# Side-chain swaps in a minibinder against a transposase-associated domain

Target, a transposase-associated domain-containing protein from Heracleum sosnowskyi (possibly a single domain of it): MTSDRSWVGRYRYDESKYLTEEYKNGVDSFLKFAIDRLKDEDEGLIRCPCQKCGNEYYKDPSDVRLNLYLHGIMQWYTRWDLHGEKEPRFETGTSSGNLGYNDDNI

Starting binder, a 73-residue miniprotein: PPPPPPRAAARAADRAYWLKMSPEELEHKARILLQALELDSEEAYEEAMKAMKEGMSQEEVADLIREMKEAQQ

Predicted starting complex, target first:
């Protein structure tokens, strides 16, 4: 299954106020993604995308996991570019050329 | 490349975190911490609550609970 990031924006608690399986699985998927892309210069630390840390602090992955459980992931962080995700296509800086969509009604 | 972030500052910011919570928020956080560490024990809950009220860091509380889990094997 490809990485679907819609879980990031969903409410993470079930009716019993425990974390949903979807959220827990999403956290595992994020951690695997980030760990797989670690560089030697990072010394095993990743930015913590929890709502408390806001991607500002580097922490051990086990601490990031605990933070993601306790504080939740930032709800808008659906492209993980601060954890090594590359854009599928690089824009060249032109805004209108080959798109031509200023005439949608054709 | 960007400079490495300060680790000591990030950990120091966590030490008093629990002391600002309402009792209800703290109880919920303790339950979620136990969920994260897979320990279903009222003894562990009470120890986590005690440690949080004393201002132990999140990491120190987690380490305490991990040690209790291992001792129960």
């Amino acid at each position: 299954m490809t990485s679907d990031r819609s879980w990031v924006g969903r409410y993470r608690y079930d009716e019993s106020k425990y974390l949903t399986e979807e959220y827990k699985n999403g956290v595992d998927s994020f951690l695997k993604f980030a760990i797989d892309r670690l560089k030697d210069e990072d010394e095993g630390l990743i930015r913590c995308p929890c709502q408390k840390c806001g991607n500002e602090y580097y922490k051990d992955p086990s601490d990031v996991r605990l933070n993601l459980y306790l504080h939740g992931i930032m709800q808008w962080y659906t492209r993980w570019d601060l954890h090594g995700e590359k854009e599928p296509r690089f824009e060249t800086g032109t805004s209108s050329g080959n798109l031509g969509y200023n005439d949608d009604n054709i | 490349p960007p400079p490495p972030p300060p680790r000591a500052a990030a950990r120091a910011a966590d030490r008093a975190y629990w002391l600002k919570m309402s009792p209800e928020e703290l109880e919920h956080k303790a339950r979620i911490l136990l969920q994260a560490l897979e320990l279903d024990s009222e003894e562990a809950y009470e120890e986590a609550m005690k440690a949080m009220k004393e201002g132990m860091s999140q990491e120190e509380v987690a380490d305490l609970i991990r040690e209790m889990k291992e001792a129960q094997q």

The site combines a helical stretch of the target, carrying Leu66, Asn67, Tyr69, Leu70 and His71, with loops that supply Tyr13, Lys17, Tyr18, Leu19 and Lys52. The binder's first helix faces Lys52 and His71, its second lies across the tyrosines and leucines, and its fourth meets the stretch from Asp63 to His71.

Every structure and binding outcome here is predicted, and none is measured. Each trial applies swaps to the template, the best binder so far, and is judged against it.

## Trial 1: E25Q + A36V

This pair is computed to be neutral. Binder position 25 makes no lasting contact as either residue, and Val36, in the second helix, rests on the target's Tyr69 as alanine does. The pose shifts, bringing binder Pro1 against target Tyr58 and binder Ile32 against target Tyr18, with no net benefit. The template is unchanged.

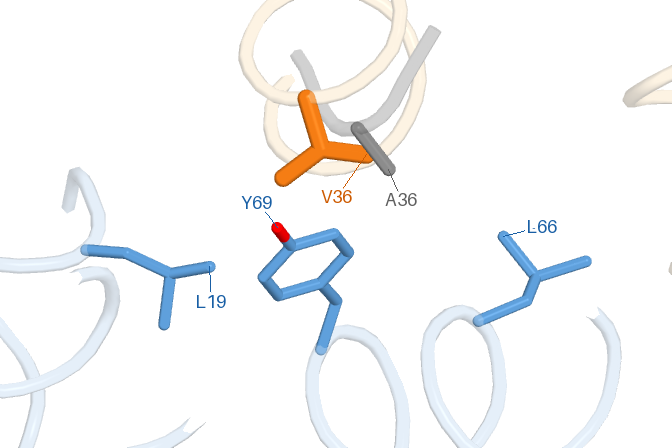
A36V near target Leu19, Leu66 and Tyr69, with the old side chain gray, the new one orange and target residues blue. Dashes in these pictures mark polar contacts in a single prediction; the text goes by what most predictions agree on, which may be fewer bonds.

## Trial 2: R11N + Y17L + I32E + A62N

These swaps are computed to be strongly unfavorable, and the binder has no reliable placement. In the template, Ile32 sits among the target's Tyr13, Leu19, Tyr69 and Leu70, where a glutamate would probably bury an unpaired charge. Leucine also removes the ring that binder Tyr17 lays against target Lys52 and His71. Binder Arg11 and Ala62 make little or no contact, but blame cannot be apportioned.

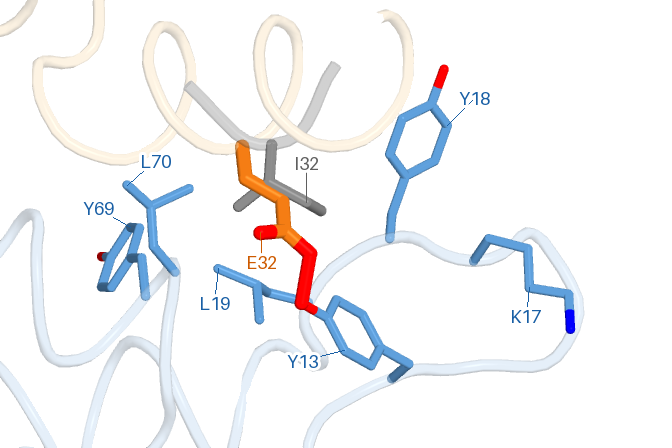
I32E among target Tyr13, Lys17, Tyr18, Leu19, Tyr69 and Leu70.

## Trial 3: A10Y + Y17L + A36W + Q58H

Again the set is computed to be very unfavorable, with no trustworthy complex. Binder Gln58, in the fourth helix, hydrogen-bonds to target Asn67 and His71, a geometry that a rigid histidine may not reproduce. Large rings replace binder Ala36, against target Tyr69, and Ala10, which grazes target Lys59. Crowding is plausible, as is a cost from losing the binder's Tyr17.

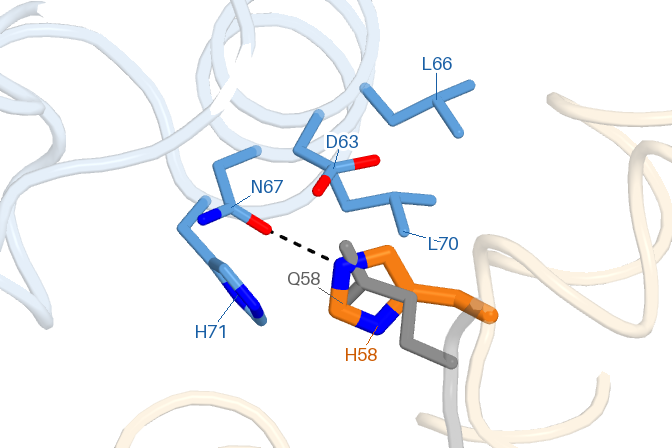
Q58H beside target Asp63, Leu66, Asn67, Leu70 and His71.

## Trial 4: K29R + L33A

Together these are computed to be sharply unfavorable, leaving the pose uncertain. Both of the original second-helix residues engage the target's Leu70, Lys29 by a hydrogen bond to its backbone and Leu33 by nonpolar packing. Arginine can still donate such a bond, whereas alanine loses most of leucine's surface, so L33A seems the likelier cause.

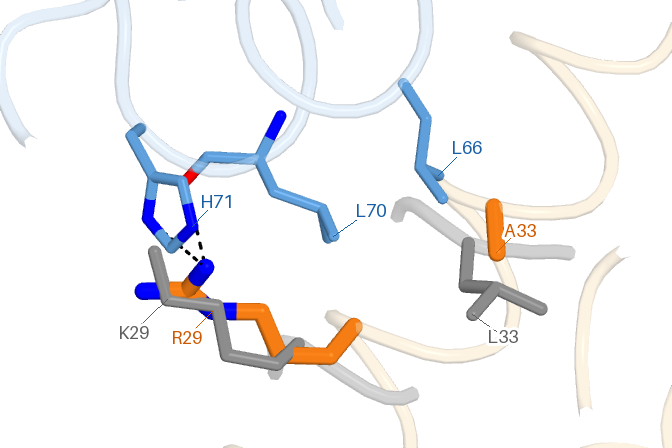
K29R and L33A near target Leu66, Leu70 and His71.

## Trial 5: P5R + A13I + Q58T + A62G

This combination is computed to be favorable and becomes the template. Two previously idle binder positions join the interface: Arg5, in the opening loop, lies against target Tyr57, and Ile13, in the first helix, against Tyr57 and Lys52. Binder Thr58 keeps the hydrogen bond to target His71 and nestles against Leu66 and Asn67, giving up glutamine's bond to Asn67 and contact with Leu70. Binder Gly62, like alanine, only brushes target Leu66.

Elsewhere, binder Pro4, Asp14 and Ile32 gain packing on target Tyr58, Lys52 and Tyr18, respectively. Broader coverage of the target's loops may explain the gain, though the credit belongs to the whole set.

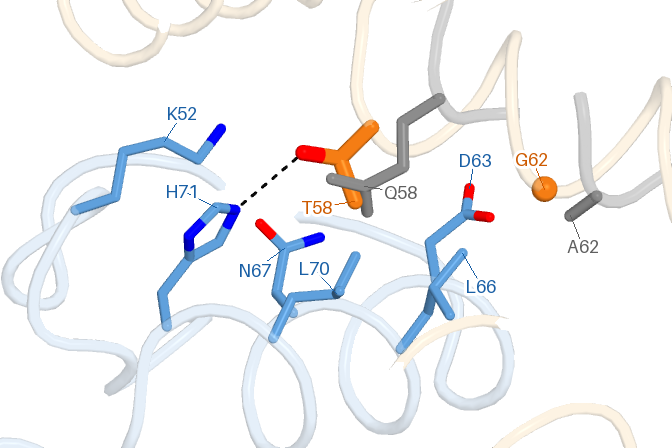
Q58T and A62G with target Lys52, Asp63, Leu66, Asn67, Leu70 and His71.

## Trial 6: P4I + R5H + H28R + A36K

The result is computed to be heavily unfavorable, without a dependable binding mode. Binder His28 lies against target Tyr13 and Lys17 and bonds to the Lys17 backbone, which a longer arginine may overshoot. Binder Lys36 brings length and charge to a small nonpolar contact with target Tyr69. The loop swaps also alter the residues resting on target Tyr58 and Tyr57.

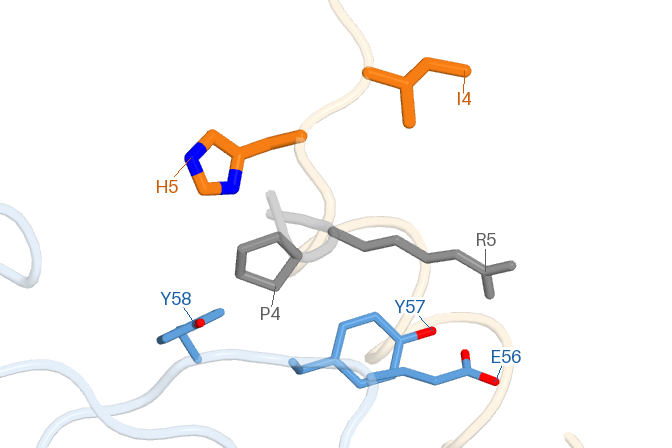
P4I and R5H near target Glu56, Tyr57 and Tyr58, with the variant overlaid on the earlier pose.

## Trial 7: Y17Q + I32Q

The two glutamines are computed to be strongly unfavorable, and no convincing pose emerges. Binder Tyr17 loses its flat surface for target Lys52 and His71, while position 32 gains an amide among the target's tyrosines and leucines. Since glutamine is neutral, the loss may reflect missing nonpolar packing at either position.

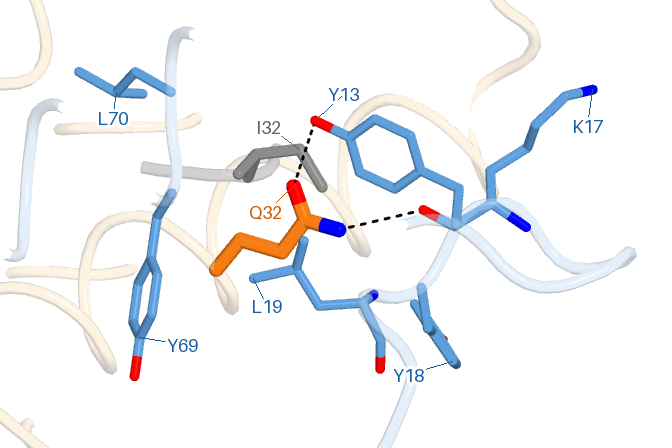
I32Q surrounded by target Tyr13, Lys17, Tyr18, Leu19, Tyr69 and Leu70.

## Trial 8: R7Y + R31F + Q35L + R66L

Making these positions more hydrophobic is computed to be markedly unfavorable, and the placement becomes unreliable. Binder Arg7 can no longer form its salt bridge with target Asp60, and leucine lacks the amide with which binder Gln35 bonds to the target's Leu19 backbone. Binder Arg31 and Arg66 only skim the surface. The lost polar pairings may matter, as may the added oily surface.

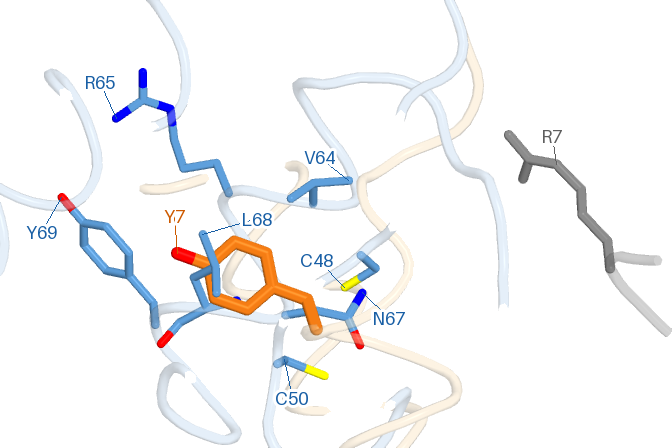
R7Y overlaid on the earlier pose, with target Cys48, Cys50, Val64, Arg65, Asn67, Leu68 and Tyr69.

## Trial 9: K29R + I32W

This pair is computed to be unfavorable, although a pose survives. Binder Arg29 preserves lysine's contacts with target Leu70. Binder Trp32 still touches target Tyr13, Leu19 and Leu70 and bonds to the Lys17 backbone, but gives up Tyr18 and Tyr69.

Meanwhile binder His28 loses that same backbone bond and its packing on target Tyr13, suggesting that the bulky indole displaces it. Binder Leu33 also leaves target Leu66. New contacts from binder Gln35 to target Tyr69 and binder Leu37 to target Leu66 evidently do not compensate.

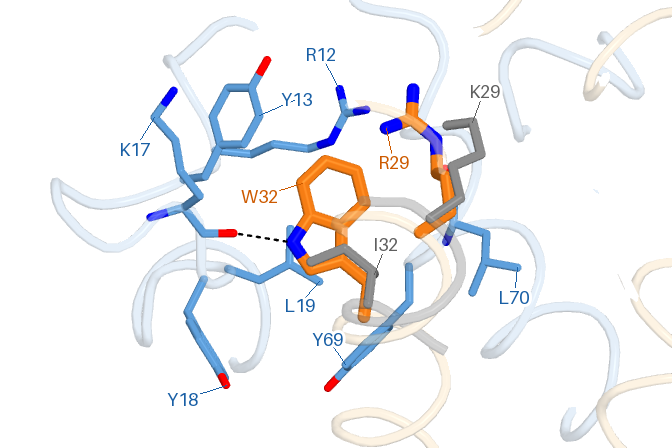
I32W and K29R with target Arg12, Tyr13, Lys17, Tyr18, Leu19, Tyr69 and Leu70.

## Trial 10: K29M + R31Y

These swaps, too, are computed to be unfavorable. Binder Met29 removes a positive charge near target Arg12 and still packs against Leu70, but cannot bond to its backbone. Binder Tyr31 engages target Tyr18 more fully than arginine, while binder Ile32 loses that ring and Gln35 loses its bond to target Leu19. The backbone bonds may be worth more than the gains, which include a salt bridge from binder Arg66 to target Asp63.

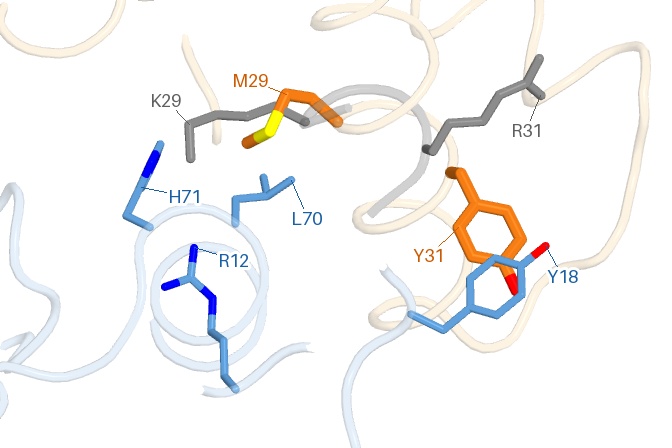
K29M and R31Y near target Arg12, Tyr18, Leu70 and His71.

## Trial 11: L33V + E59H

The exchange is computed to be about even, so the template stands. Binder Val33 retains target Leu70 but not Leu66, which binder Leu37 picks up. In the fourth helix, His59 replaces glutamate's repulsion from target Asp63 with a hydrogen bond, but forfeits a salt bridge to target Lys59 and a bond to Asn67. Binder Thr58 also loses its bond to target His71. Gains and losses appear to cancel.

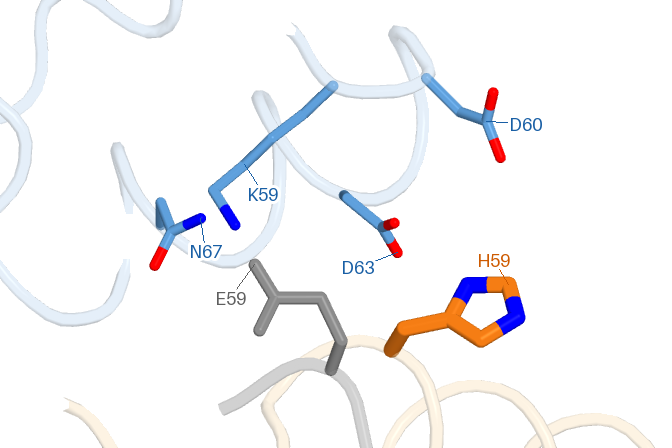
E59H facing target Lys59, Asp60, Asp63 and Asn67.

## Trial 12: P4K + A36V

This pair is computed to be favorable, and both swaps enter the template. Binder Lys4 only grazes target Leu45 and Tyr58, whereas proline packs on Tyr58. Binder Val36 keeps its place on target Tyr69, and binder Ile32 loses target Tyr69 and Leu70. The contacts do not explain the improvement. A36V appears in the neutral first trial, hinting at a role for Lys4, but the backgrounds differ.

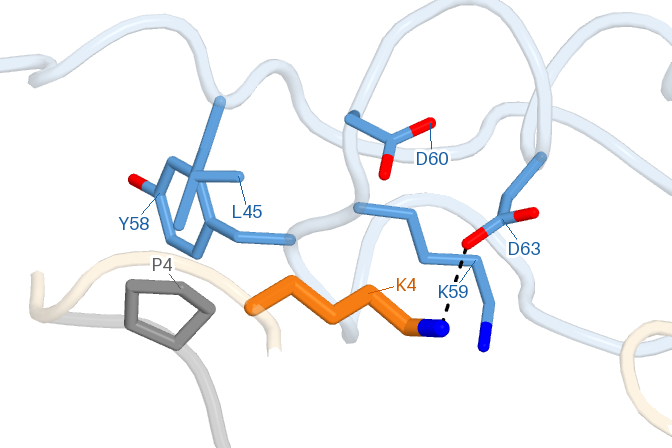
P4K near target Leu45, Tyr58, Lys59, Asp60 and Asp63, with the old binder overlaid on the new pose.

## Trial 13: Y17L + E46R

The variant is computed to be strongly unfavorable. Binder Leu17 still meets target Lys52 but no longer reaches His71, and binder Thr58 loses its packing on target Asn67. Binder position 46, in the third helix, stays out of contact as either residue. This points to the tyrosine's span between two parts of the target, although an indirect effect of the charge reversal remains possible.

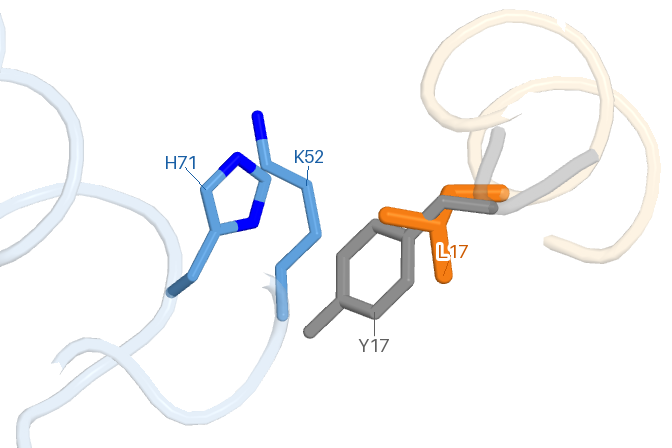
Y17L with target Lys52 and His71.

## Trial 14: Y17L + W18Y + R31M + E59T

With no credible pose, this set is computed to be highly unfavorable. Binder Tyr17 and Trp18 both lean on target His71, and both become smaller. Threonine drops binder Glu59's salt bridge to target Lys59, and methionine replaces binder Arg31, which now lies on target Tyr18. Poorer coverage of the target's His71 would fit the preceding trial.

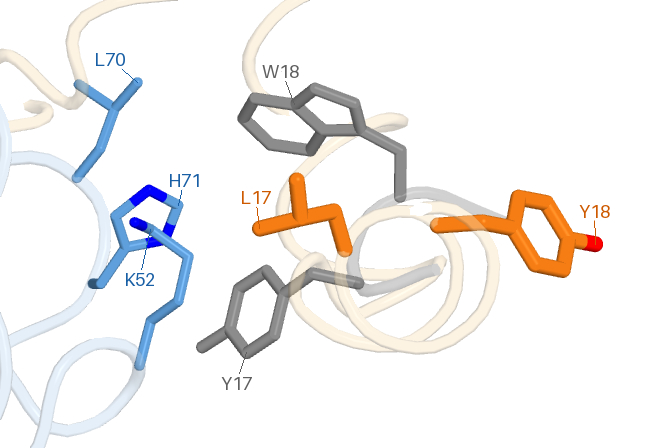
W18Y and Y17L overlaid on the earlier pose, beside target Lys52, Leu70 and His71.

## Trial 15: R7K + D14T + I32Y + R66Y

These changes are computed to be severely unfavorable, and the docking is uncertain. Threonine cannot maintain the salt bridge from binder Asp14 to target Lys52. Binder Tyr32 puts a large ring where isoleucine fits against target Tyr13, Tyr18 and Leu19, perhaps crowding the site as tryptophan seems to. Binder positions 7 and 66 have only marginal contact in this template.

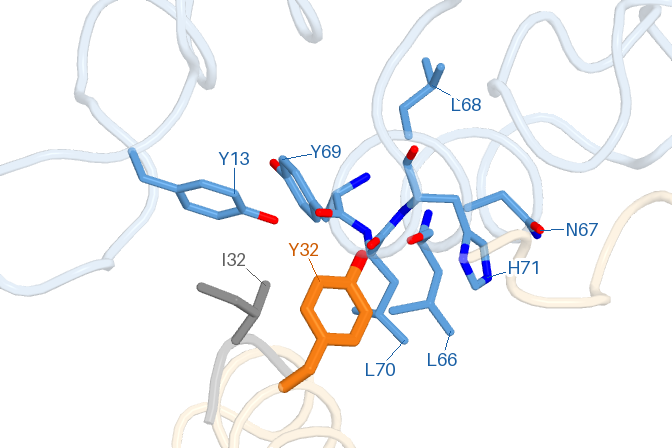
I32Y overlaid on the earlier pose, with target Tyr13 and the stretch from Leu66 to His71.

## Trial 16: E25Q + M56R

The pair is computed to be neutral and is not kept. Neither binder position 25, in the second helix, nor loop position 56 holds a contact before or after, which probably explains why the changes in charge matter so little.

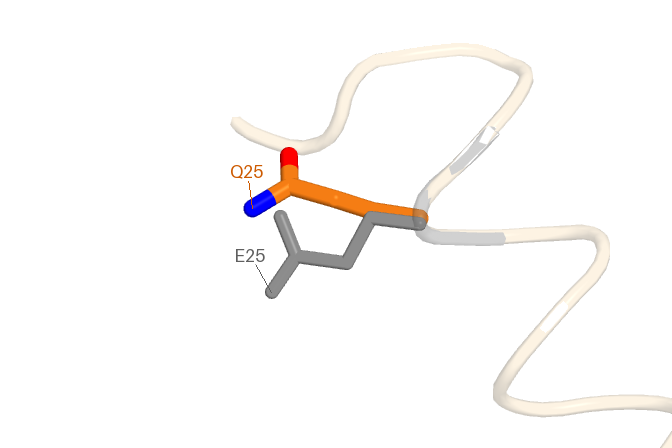
E25Q, with no target residue near enough to be drawn.

## Trial 17: P1N + H28I + G62W + R66F

This set is computed to be very unfavorable, yielding no well-supported complex. Isoleucine cannot supply binder His28's hydrogen bond to the target's Lys17 backbone. Binder Trp62 and Phe66 add rings close to target Leu66, where room may be limited. Binder Pro1 has only slight contact with target Glu41, making its replacement a less obvious cause.

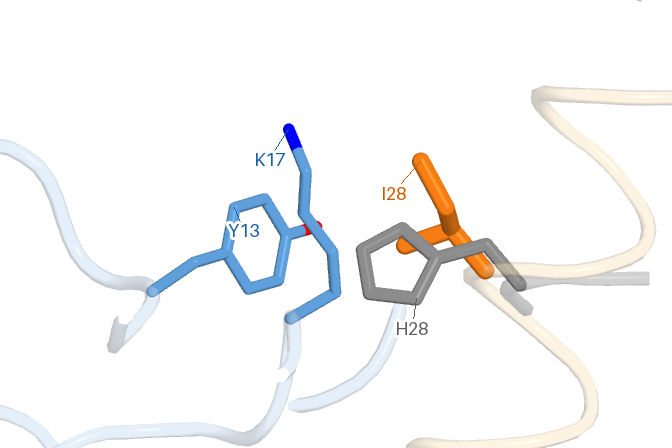
H28I next to target Tyr13 and Lys17.

## Trial 18: K4P + K29Q + T58I + V61I

The swaps are computed to be strongly unfavorable despite extensive contact. Binder Pro4 regains target Tyr58, and Gln29 keeps the bond to target Leu70 without a charge near Arg12. Binder Ile58 packs against target Leu66, Asn67, Leu70 and His71 but cannot hydrogen-bond, while position 61 remains out of contact. The lost bond to His71 may contribute, yet it also disappears in the neutral eleventh trial. Reverting Lys4 is another candidate, and the contacts leave the size of the drop unexplained.

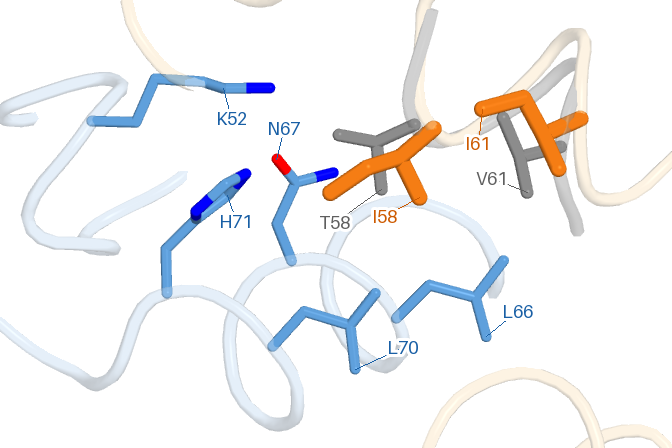
T58I and V61I near target Lys52, Leu66, Asn67, Leu70 and His71.

## The resulting design

The best design comes from trial 12 and carries P4K + P5R + A13I + A36V + Q58T + A62G. It is computed to be far more favorable than the starting binder, with a confidently predicted interface.

Final binder: PPPKRPRAAARAIDRAYWLKMSPEELEHKARILLQVLELDSEEAYEEAMKAMKEGMSTEEVGDLIREMKEAQQ

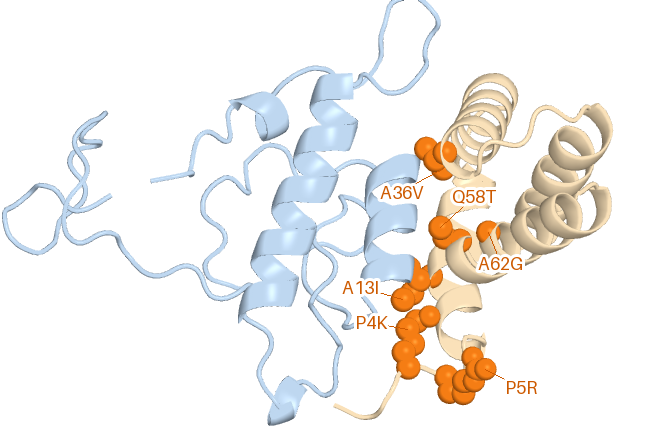
The whole final complex, with the target pale blue, the binder pale orange and side chains that differ from the start as orange spheres.

## What the target wants from a binder

These preferences are inferred from grouped swaps. The predictions favor compact nonpolar side chains along the binder's second helix: isoleucine at 32 against target Tyr13, Tyr18 and Leu19, leucine or perhaps valine at 33 against Leu70, and valine or alanine at 36 against Tyr69. Around them, binder His28, Lys29 and Gln35 hydrogen-bond to the target backbone at Lys17, Leu70 and Leu19.

On the first helix, the favored arrangement has binder Ile13 against target Lys52 and Tyr57, acidic Asp14 paired with Lys52, and aromatic Tyr17 and Trp18 covering His71. On the fourth, a small polar Thr58 suits target Asn67 and His71, while binder Glu59 pairs with target Lys59 and seems replaceable by histidine. Binder Lys4 and Arg5 arrive with computed gains, though neither is individually established.

The predictions argue against removing the ring at binder position 17, placing polar or aromatic residues at 32, trimming 33 to alanine, or putting long or bulky side chains at 36. They also disfavor trading hydrogen-bonding residues at 28, 29, 35 and 58 for purely nonpolar ones, even where packing increases.